# Side-chain replacements in a minibinder against a Rhizobium Knr4/Smi1-like protein

A site built largely from loops presents a mixed chemical problem. Its exposed nonpolar side chains favor burial, while its backbone groups need hydrogen-bond partners once water is displaced. The target here, a Knr4/Smi1-like domain-containing protein from Rhizobium, offers such a surface to a 76-residue minibinder.

Target sequence: MLGKLQHGYQLPGASLSEIEACEASLSIILREEYKTFLRISNGFNDEVGQGYLVLWSVAELAKADGYELFEFQTGQFLIGSNGGPTAYGIIGENYISIPFVFAGAWSDEVRVLGQTFDEFIEAIEAGEGS

Starting binder: MIEEIRDENGRPVAIVRGEADGLTHDIIIRREGLRELRFSIPNAPSHHGSPPPELVREARRVAREKRARWDREAAQ

A model of the two together, with the target as the first chain:
């Protein structure tokens, strides 16, 4: 899980209760894989290969619905950004990227980066999702 | 600084702002044959490195207004 990220800036892991409070605030259920990451590292912020990766802490995740990128649809949520114009999120079993700003429908702007956390990180390392 | 890029007929095709300290990215509005525009947004100073939601919502509103305007102009 953390192998490729272990040298980046990280916070101590979030408690189970903090993660559950975040889920309640957003009315979502985070994937077990992602909750495992948050239990180990409450966020991330550093370069990863050719890309840059910000993964928000549970406190920041709880506020992410303010972006309104998914136009009030449920089941989609953001987890971070590339430190610039690109947001990262989870839709179903997919890790995705989407620009923060677009003029069309959000569904046309989504790009799938992978279905596992490791695939997602590998995509970022390769410069995808920038 | 603010710079409006115009084509040979004087019509606006992009707006570019200079980055004062690397923390701000302009909204770039283009009309080069693509009907959908992608924008870079201001990167507000932030400990998590992501733009504030209110700025993102405002930028998206502006992007949609500019696209709608340019679509109307292209239809004439």
């Amino acid at each position: 899980m953390l192998g490729k990220l272990q040298h980046g800036y990280q916070l101590p892991g979030a408690s189970l209760s903090e993660i559950e409070a975040c889920e309640a605030s957003l009315s979502i259920i985070l994937r077990e894989e992602y909750k495992t990451f948050l239990r180990i590292s409450n966020g991330f912020n550093d370069e990863v290969g050719q890309g840059y990766l910000v993964l928000w802490s549970v406190a920041e995740l709880a506020k992410a619905d303010g972006y309104e990128l998914f136009e009030f649809q449920t089941g989609q949520f953001l987890i971070g950004s590339n430190g610039g114009p690109t947001a990262y999120g989870i839709i179903g079993e997919n890790y995705i990227s989407i620009p923060f700003v677009f003029a069309g429908a959000w569904s046309d702007e989504v790009r799938v980066l992978g279905q596992t956390f490791d695939e997602f990180i590998e995509a970022i390392e390769a410069g995808e999702g920038s | 600084m603010i710079e409006e890029i115009r084509d040979e007929n004087g019509r606006p095709v992009a707006i570019v702002r200079g980055e004062a300290d690397g923390l701000t990215h302009d909204i770039i509005i283009r009309r080069e044959g693509l009907r959908e525009l992608r924008f870079s947004i201001p990167n507000a100073p932030s400990h998590h490195g992501s733009p504030p939601p209110e700025l993102v919502r405002e930028a998206r509103r502006v992007a949609r207004e500019k696209r709608a305007r340019w679509d109307r102009e292209a239809a004439q």

Nothing here is measured in a laboratory: both the structures and the effects are computed predictions. Each variant is made from, and compared with, the best design so far, called the template. Replacements are always in the binder.

## Variant 1: H48->R

Binder H48 lies in a loop and rests against target E60. Replacing it with arginine is predicted to boost binding, and the variant becomes the template.

R48 only grazes target N45, but elsewhere binder F39, I41 and R60 gain contacts with target F102, P85 and V101, respectively. The benefit may come from a shift in how the whole binder sits.

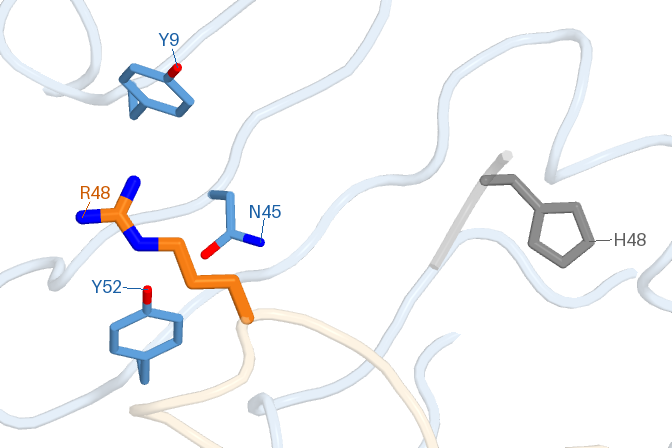
H48->R near target Y9, N45 and Y52 (blue), with the old binder laid onto the new pose, the old side chain gray and the new one orange. Each close-up shows one of several predicted models, with close polar atoms joined by dashes; some don't hold up in repeat predictions, and the text doesn't count them.

## Variant 2: R35->V/I41->G

Both positions are in loops: R35 has no stable partner, while I41 touches target G84 and P85. The double variant is a better predicted binder, and both replacements carry forward.

V35 now meets target V101. G41 makes no steady contact, but binder L37 takes over target G84 and P85, and binder L34 reaches target P99. Nonpolar packing seems to be favorably redistributed, though neither replacement can be credited alone.

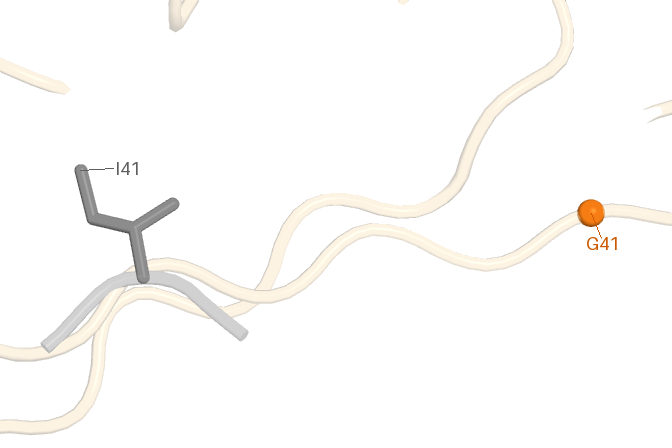
I41->G, with the old binder laid onto the new pose and no target residue close enough to draw.

## Variant 3: A59->Y

A59, on the binder's helix, touches target V101. Tyrosine leaves predicted binding about the same, so the template stands.

The ring meets the same valine, suggesting that its extra bulk finds little more to bury.

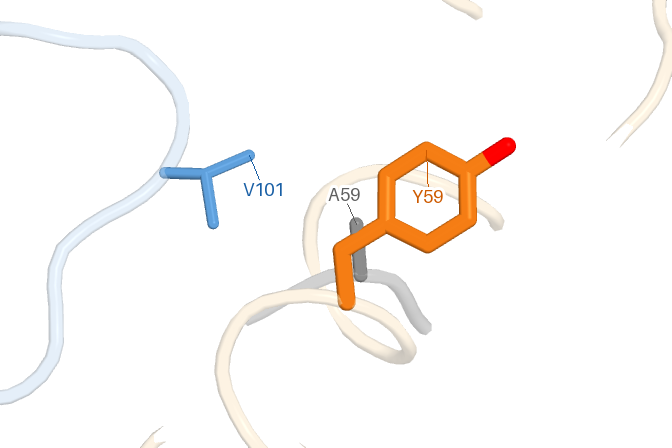
A59->Y beside target V101.

## Variant 4: R60->Y/A63->I

On the helix, R60 hydrogen-bonds to the backbone of target Y67 and lies against target L69 and F102, while A63 skims target V101 and A103. This pair underperforms in silico by a wide margin and is dropped.

Y60 contacts target L69, F100 and V101 and bonds to the target backbone at F100 and F102 instead of Y67. I63 scarcely reaches target V101. Either the redirected bonding or the bulk at position 63 could be responsible.

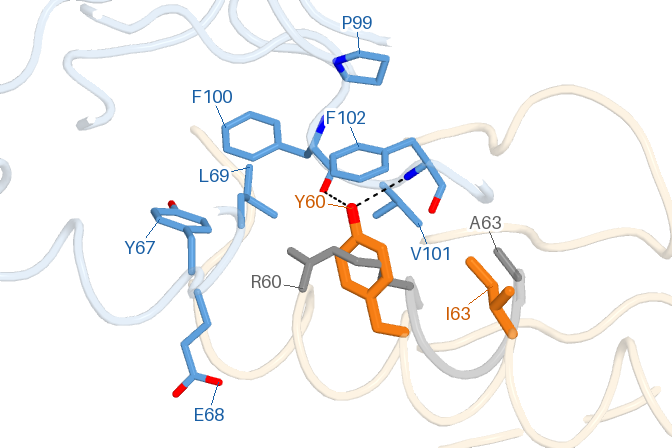
R60->Y/A63->I with target Y67 to L69 and P99 to F102.

## Variant 5: A63->R

Here A63, lightly touching target V101 and A103, changes alone. Arginine is predicted to diminish binding, and alanine stays.

R63 lies more fully against both target residues, while neighboring binder R64 loses its salt bridge to target E71 and its bond to the backbone of target A103. A long side chain may disturb the seating of the helix despite adding contact.

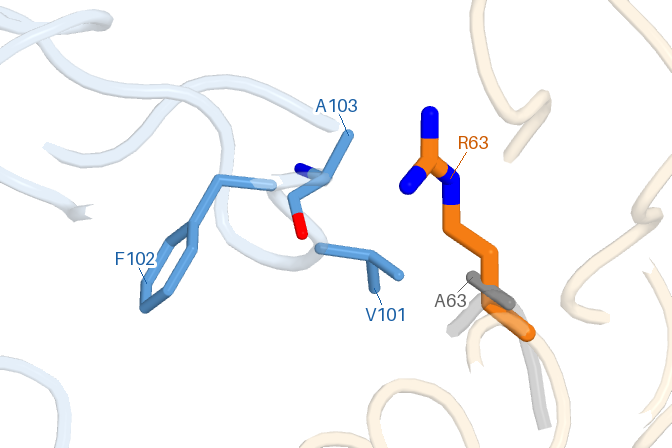
A63->R with target V101, F102 and A103.

## Variant 6: R60->K/A63->K

Lysines replace R60, which bonds to the backbone of target Y67, and A63, at the edge of target V101 and A103. The result is a far poorer predicted binder and is set aside.

Both lysines touch target V101, with K60 bonding to the target backbone at E68 and K63 at F102. Binder R64 again loses its bonds to target E71 and A103. The outcome fits a preference for a small residue at 63, although K60 may share the blame.

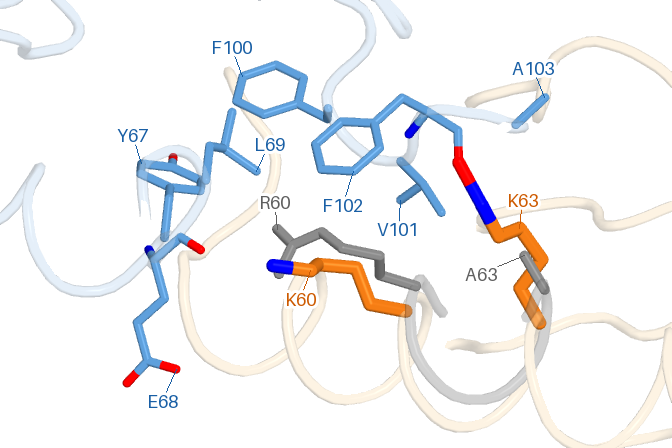
R60->K/A63->K with target Y67 to L69 and F100 to A103.

## Variant 7: V35->L

Loop residue V35 sits against target V101. With leucine, the design underperforms in silico, so valine remains.

L35 keeps that partner, while binder R64 loses a hydrogen bond to the backbone of target G104. Valine's compact shape may fit better, but the local contacts do not explain the difference.

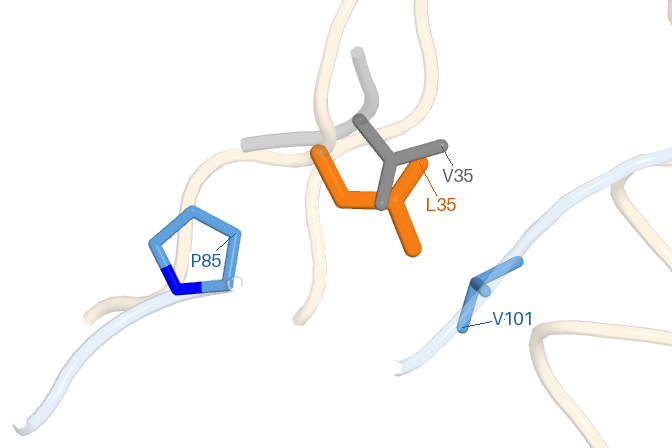
V35->L near target P85 and V101.

## Variant 8: V35->L/R48->K

V35 contacts target V101. In the current template, R48 bonds through its own backbone to target N45 and Y52, lies against target Y52 and G83, and bonds to the backbone of target N82. Replacing both is predicted to diminish binding, and neither change is kept.

L35 still meets target V101, and K48 preserves everything except the bond to target N82. Because leucine alone is already unfavorable, the cost of lysine is uncertain.

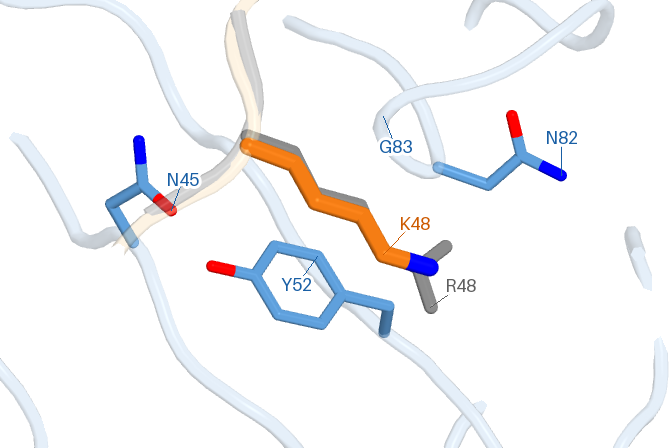
R48->K with target N45, Y52, N82 and G83.

## Variant 9: L34->V/R60->K

Loop residue L34 covers target P85 and P99, while R60 engages target Y67, L69 and F102. This variant is a poorer predicted binder, leaving the template unchanged.

V34 only brushes target P85. K60 touches target L69 and V101 and again bonds to the target backbone at E68 rather than Y67. Reduced cover of the prolines and loss of arginine's broad guanidinium group are both plausible causes.

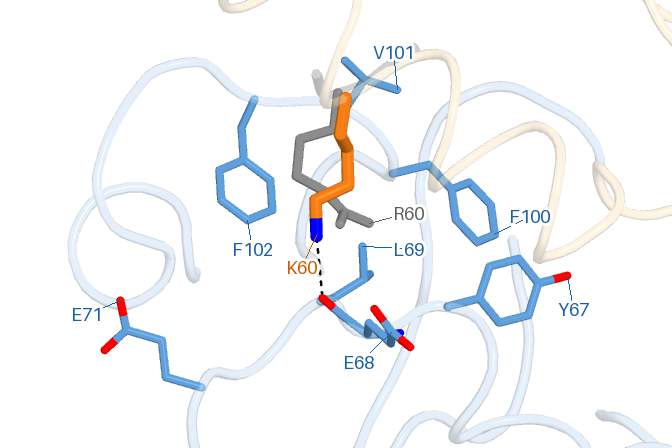
R60->K with target Y67 to L69, E71 and F100 to F102.

## Variant 10: V35->M/S46->V

V35 touches target V101, whereas loop residue S46 has no lasting target contact. The pair performs about as well as the template in silico and is not adopted.

M35 spreads across target P85, F100 and V101, and V46 remains unengaged. Binder L37 loses target P85, so the packing gained may simply offset packing lost.

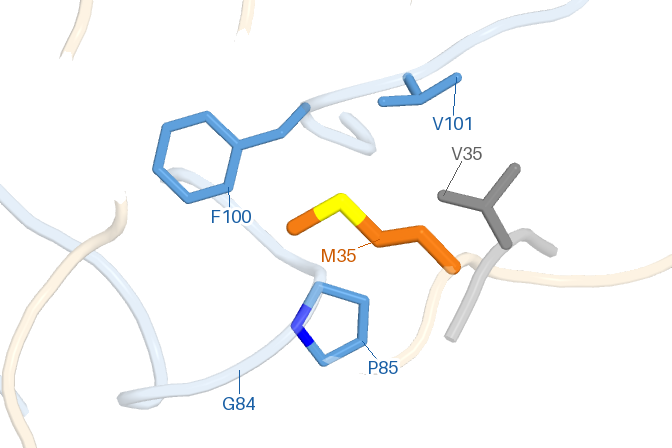
V35->M with target G84, P85, F100 and V101.

## Variant 11: G49->V

Loop residue G49 makes glancing contact with target S81 and G83. The valine variant outperforms the template in silico and takes its place.

V49 merely grazes target G83, so contacts do not explain the gain; valine may restrict a flexible loop. Binder R64 loses its bonds to target E71 and A103 here too, which argues against those losses alone explaining the earlier setbacks.

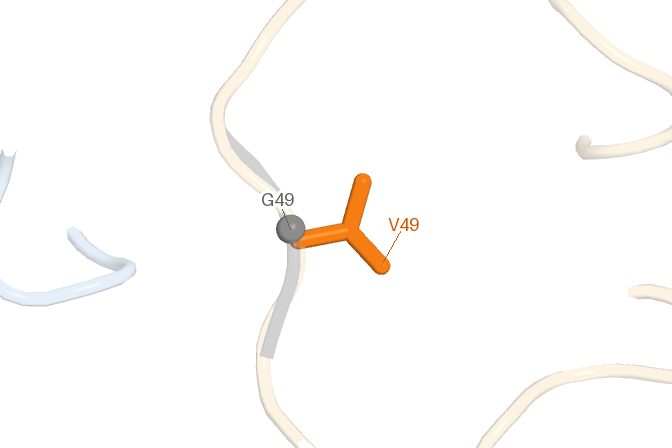
G49->V, with no target residue near enough to be shown.

## Variant 12: H47->R/R60->W

Loop residue H47 rests on target Y9 and N45. R60 now bonds to the target backbone at Y67 and E68 and contacts target L69, F100, V101 and F102. Together the replacements are predicted to diminish binding, and both are discarded.

R47 keeps histidine's partners, but W60 retains only target V101 and F102. The bulky indole may fit poorly, although an effect of the added charge at 47 cannot be excluded.

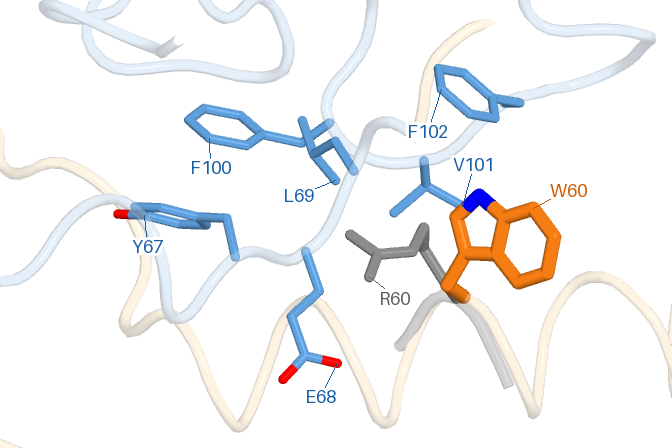
R60->W with target Y67 to L69 and F100 to F102.

## Variant 13: P51->F

Loop residue P51 lies against target F100 and bonds through its backbone to target Y67. Phenylalanine gives a poorer predicted binder, so proline is retained.

F51 keeps the bond but loses target F100. Adjacent binder S50 also loses its packing against target W56 and its hydrogen bond to target S81. Proline's constrained ring probably shapes the loop for these interactions.

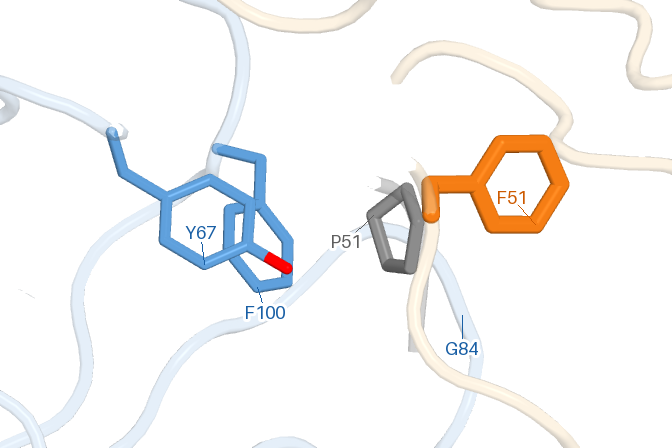
P51->F with target Y67, G84 and F100.

## Variant 14: A59->V

In this template, helix residue A59 hardly reaches target V101. Valine has little effect on predicted binding and is not carried forward.

V59 makes fuller contact with that residue. As with tyrosine, extra nonpolar surface here appears to add little.

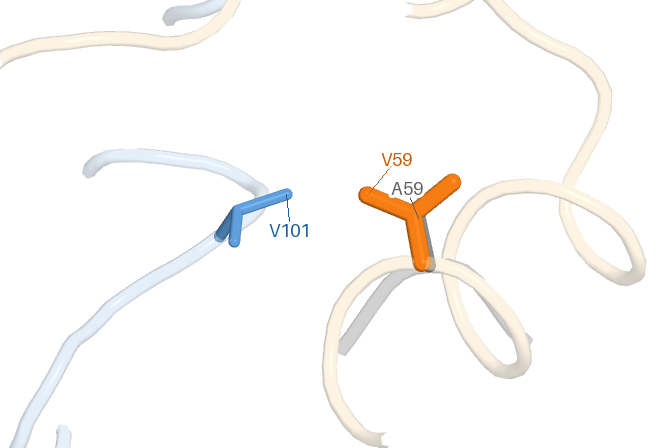
A59->V beside target V101.

## Variant 15: R60->F

R60 bonds to the target backbone at Y67 and E68 and nestles among target L69, F100, V101 and F102. Phenylalanine roughly matches it in silico, and the template keeps arginine.

F60 loses the hydrogen bonds but preserves all those nonpolar partners. A well-fitting ring can apparently compensate, so neither the charge nor the bonds seem essential.

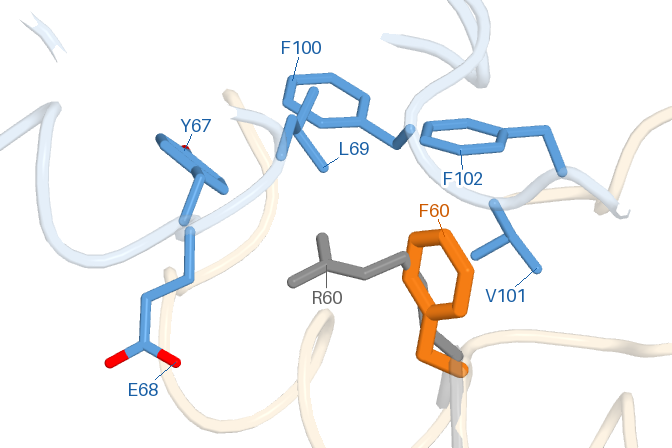
R60->F with target Y67 to L69 and F100 to F102.

## Variant 16: L37->V/P53->I

Strand residue L37 covers target G84 and P85, and helix residue P53 meets target G66 and Y67. The combination is predicted to boost binding and becomes the template.

Both new residues keep those partners, and I53 also reaches target K63. Extended packing along the target's helix is a plausible reason, but the two replacements are not tested separately.

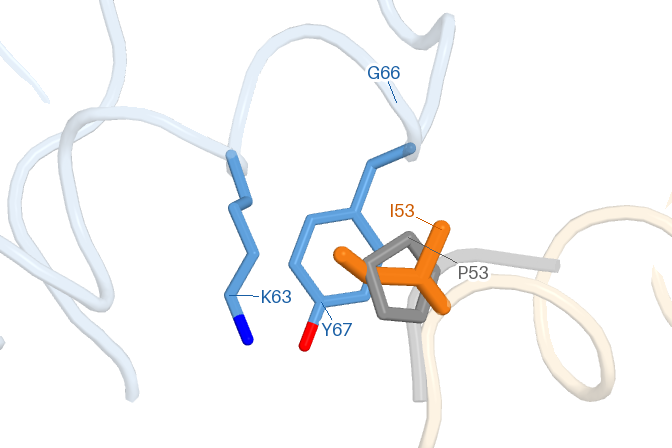
P53->I with target K63, G66 and Y67.

## The design with R35->V/L37->V/I41->G/H48->R/G49->V/P53->I

Variant 16 is the best of the series. It is a far better predicted binder than the start, and its interface is modelled with confidence.

Final sequence: MIEEIRDENGRPVAIVRGEADGLTHDIIIRREGLVEVRFSGPNAPSHRVSPPIELVREARRVAREKRARWDREAAQ

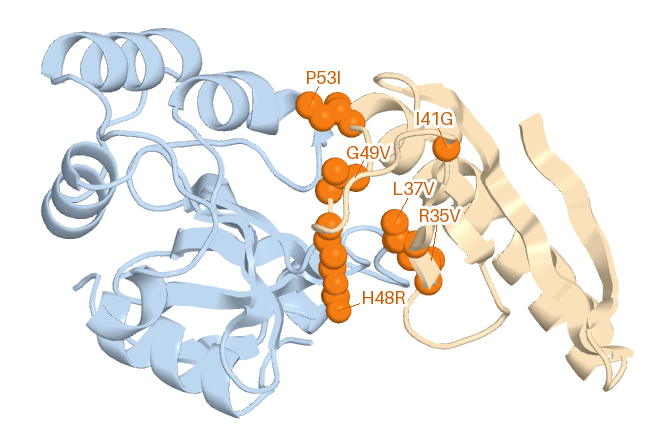
The final complex, with the target pale blue, the binder pale orange and side chains that differ from the start as orange spheres.

## What this target wants from a binder

The predictions favor nonpolar side chains over target G84, P85, P99 and V101, supplied by binder L34, V35 and V37. In the binder loop before the helix, they favor R48 against target N45, Y52 and N82, valine at 49, and proline at 51, with the small polar S50 bonding to target W56 and S81.

Along the binder's helix, I53, V56 and R57 gather around target Y67. Position 60 suits a side chain that spans target L69 and F102, as arginine and phenylalanine both do. Position 59 tolerates larger residues without benefit, while 63 appears best left as alanine.

The predictions disfavor leucine at 35, phenylalanine at 51 and arginine at 63. Lysine, tyrosine and tryptophan at 60, and a shorter side chain at 34, also warrant caution, although each is seen only alongside another replacement.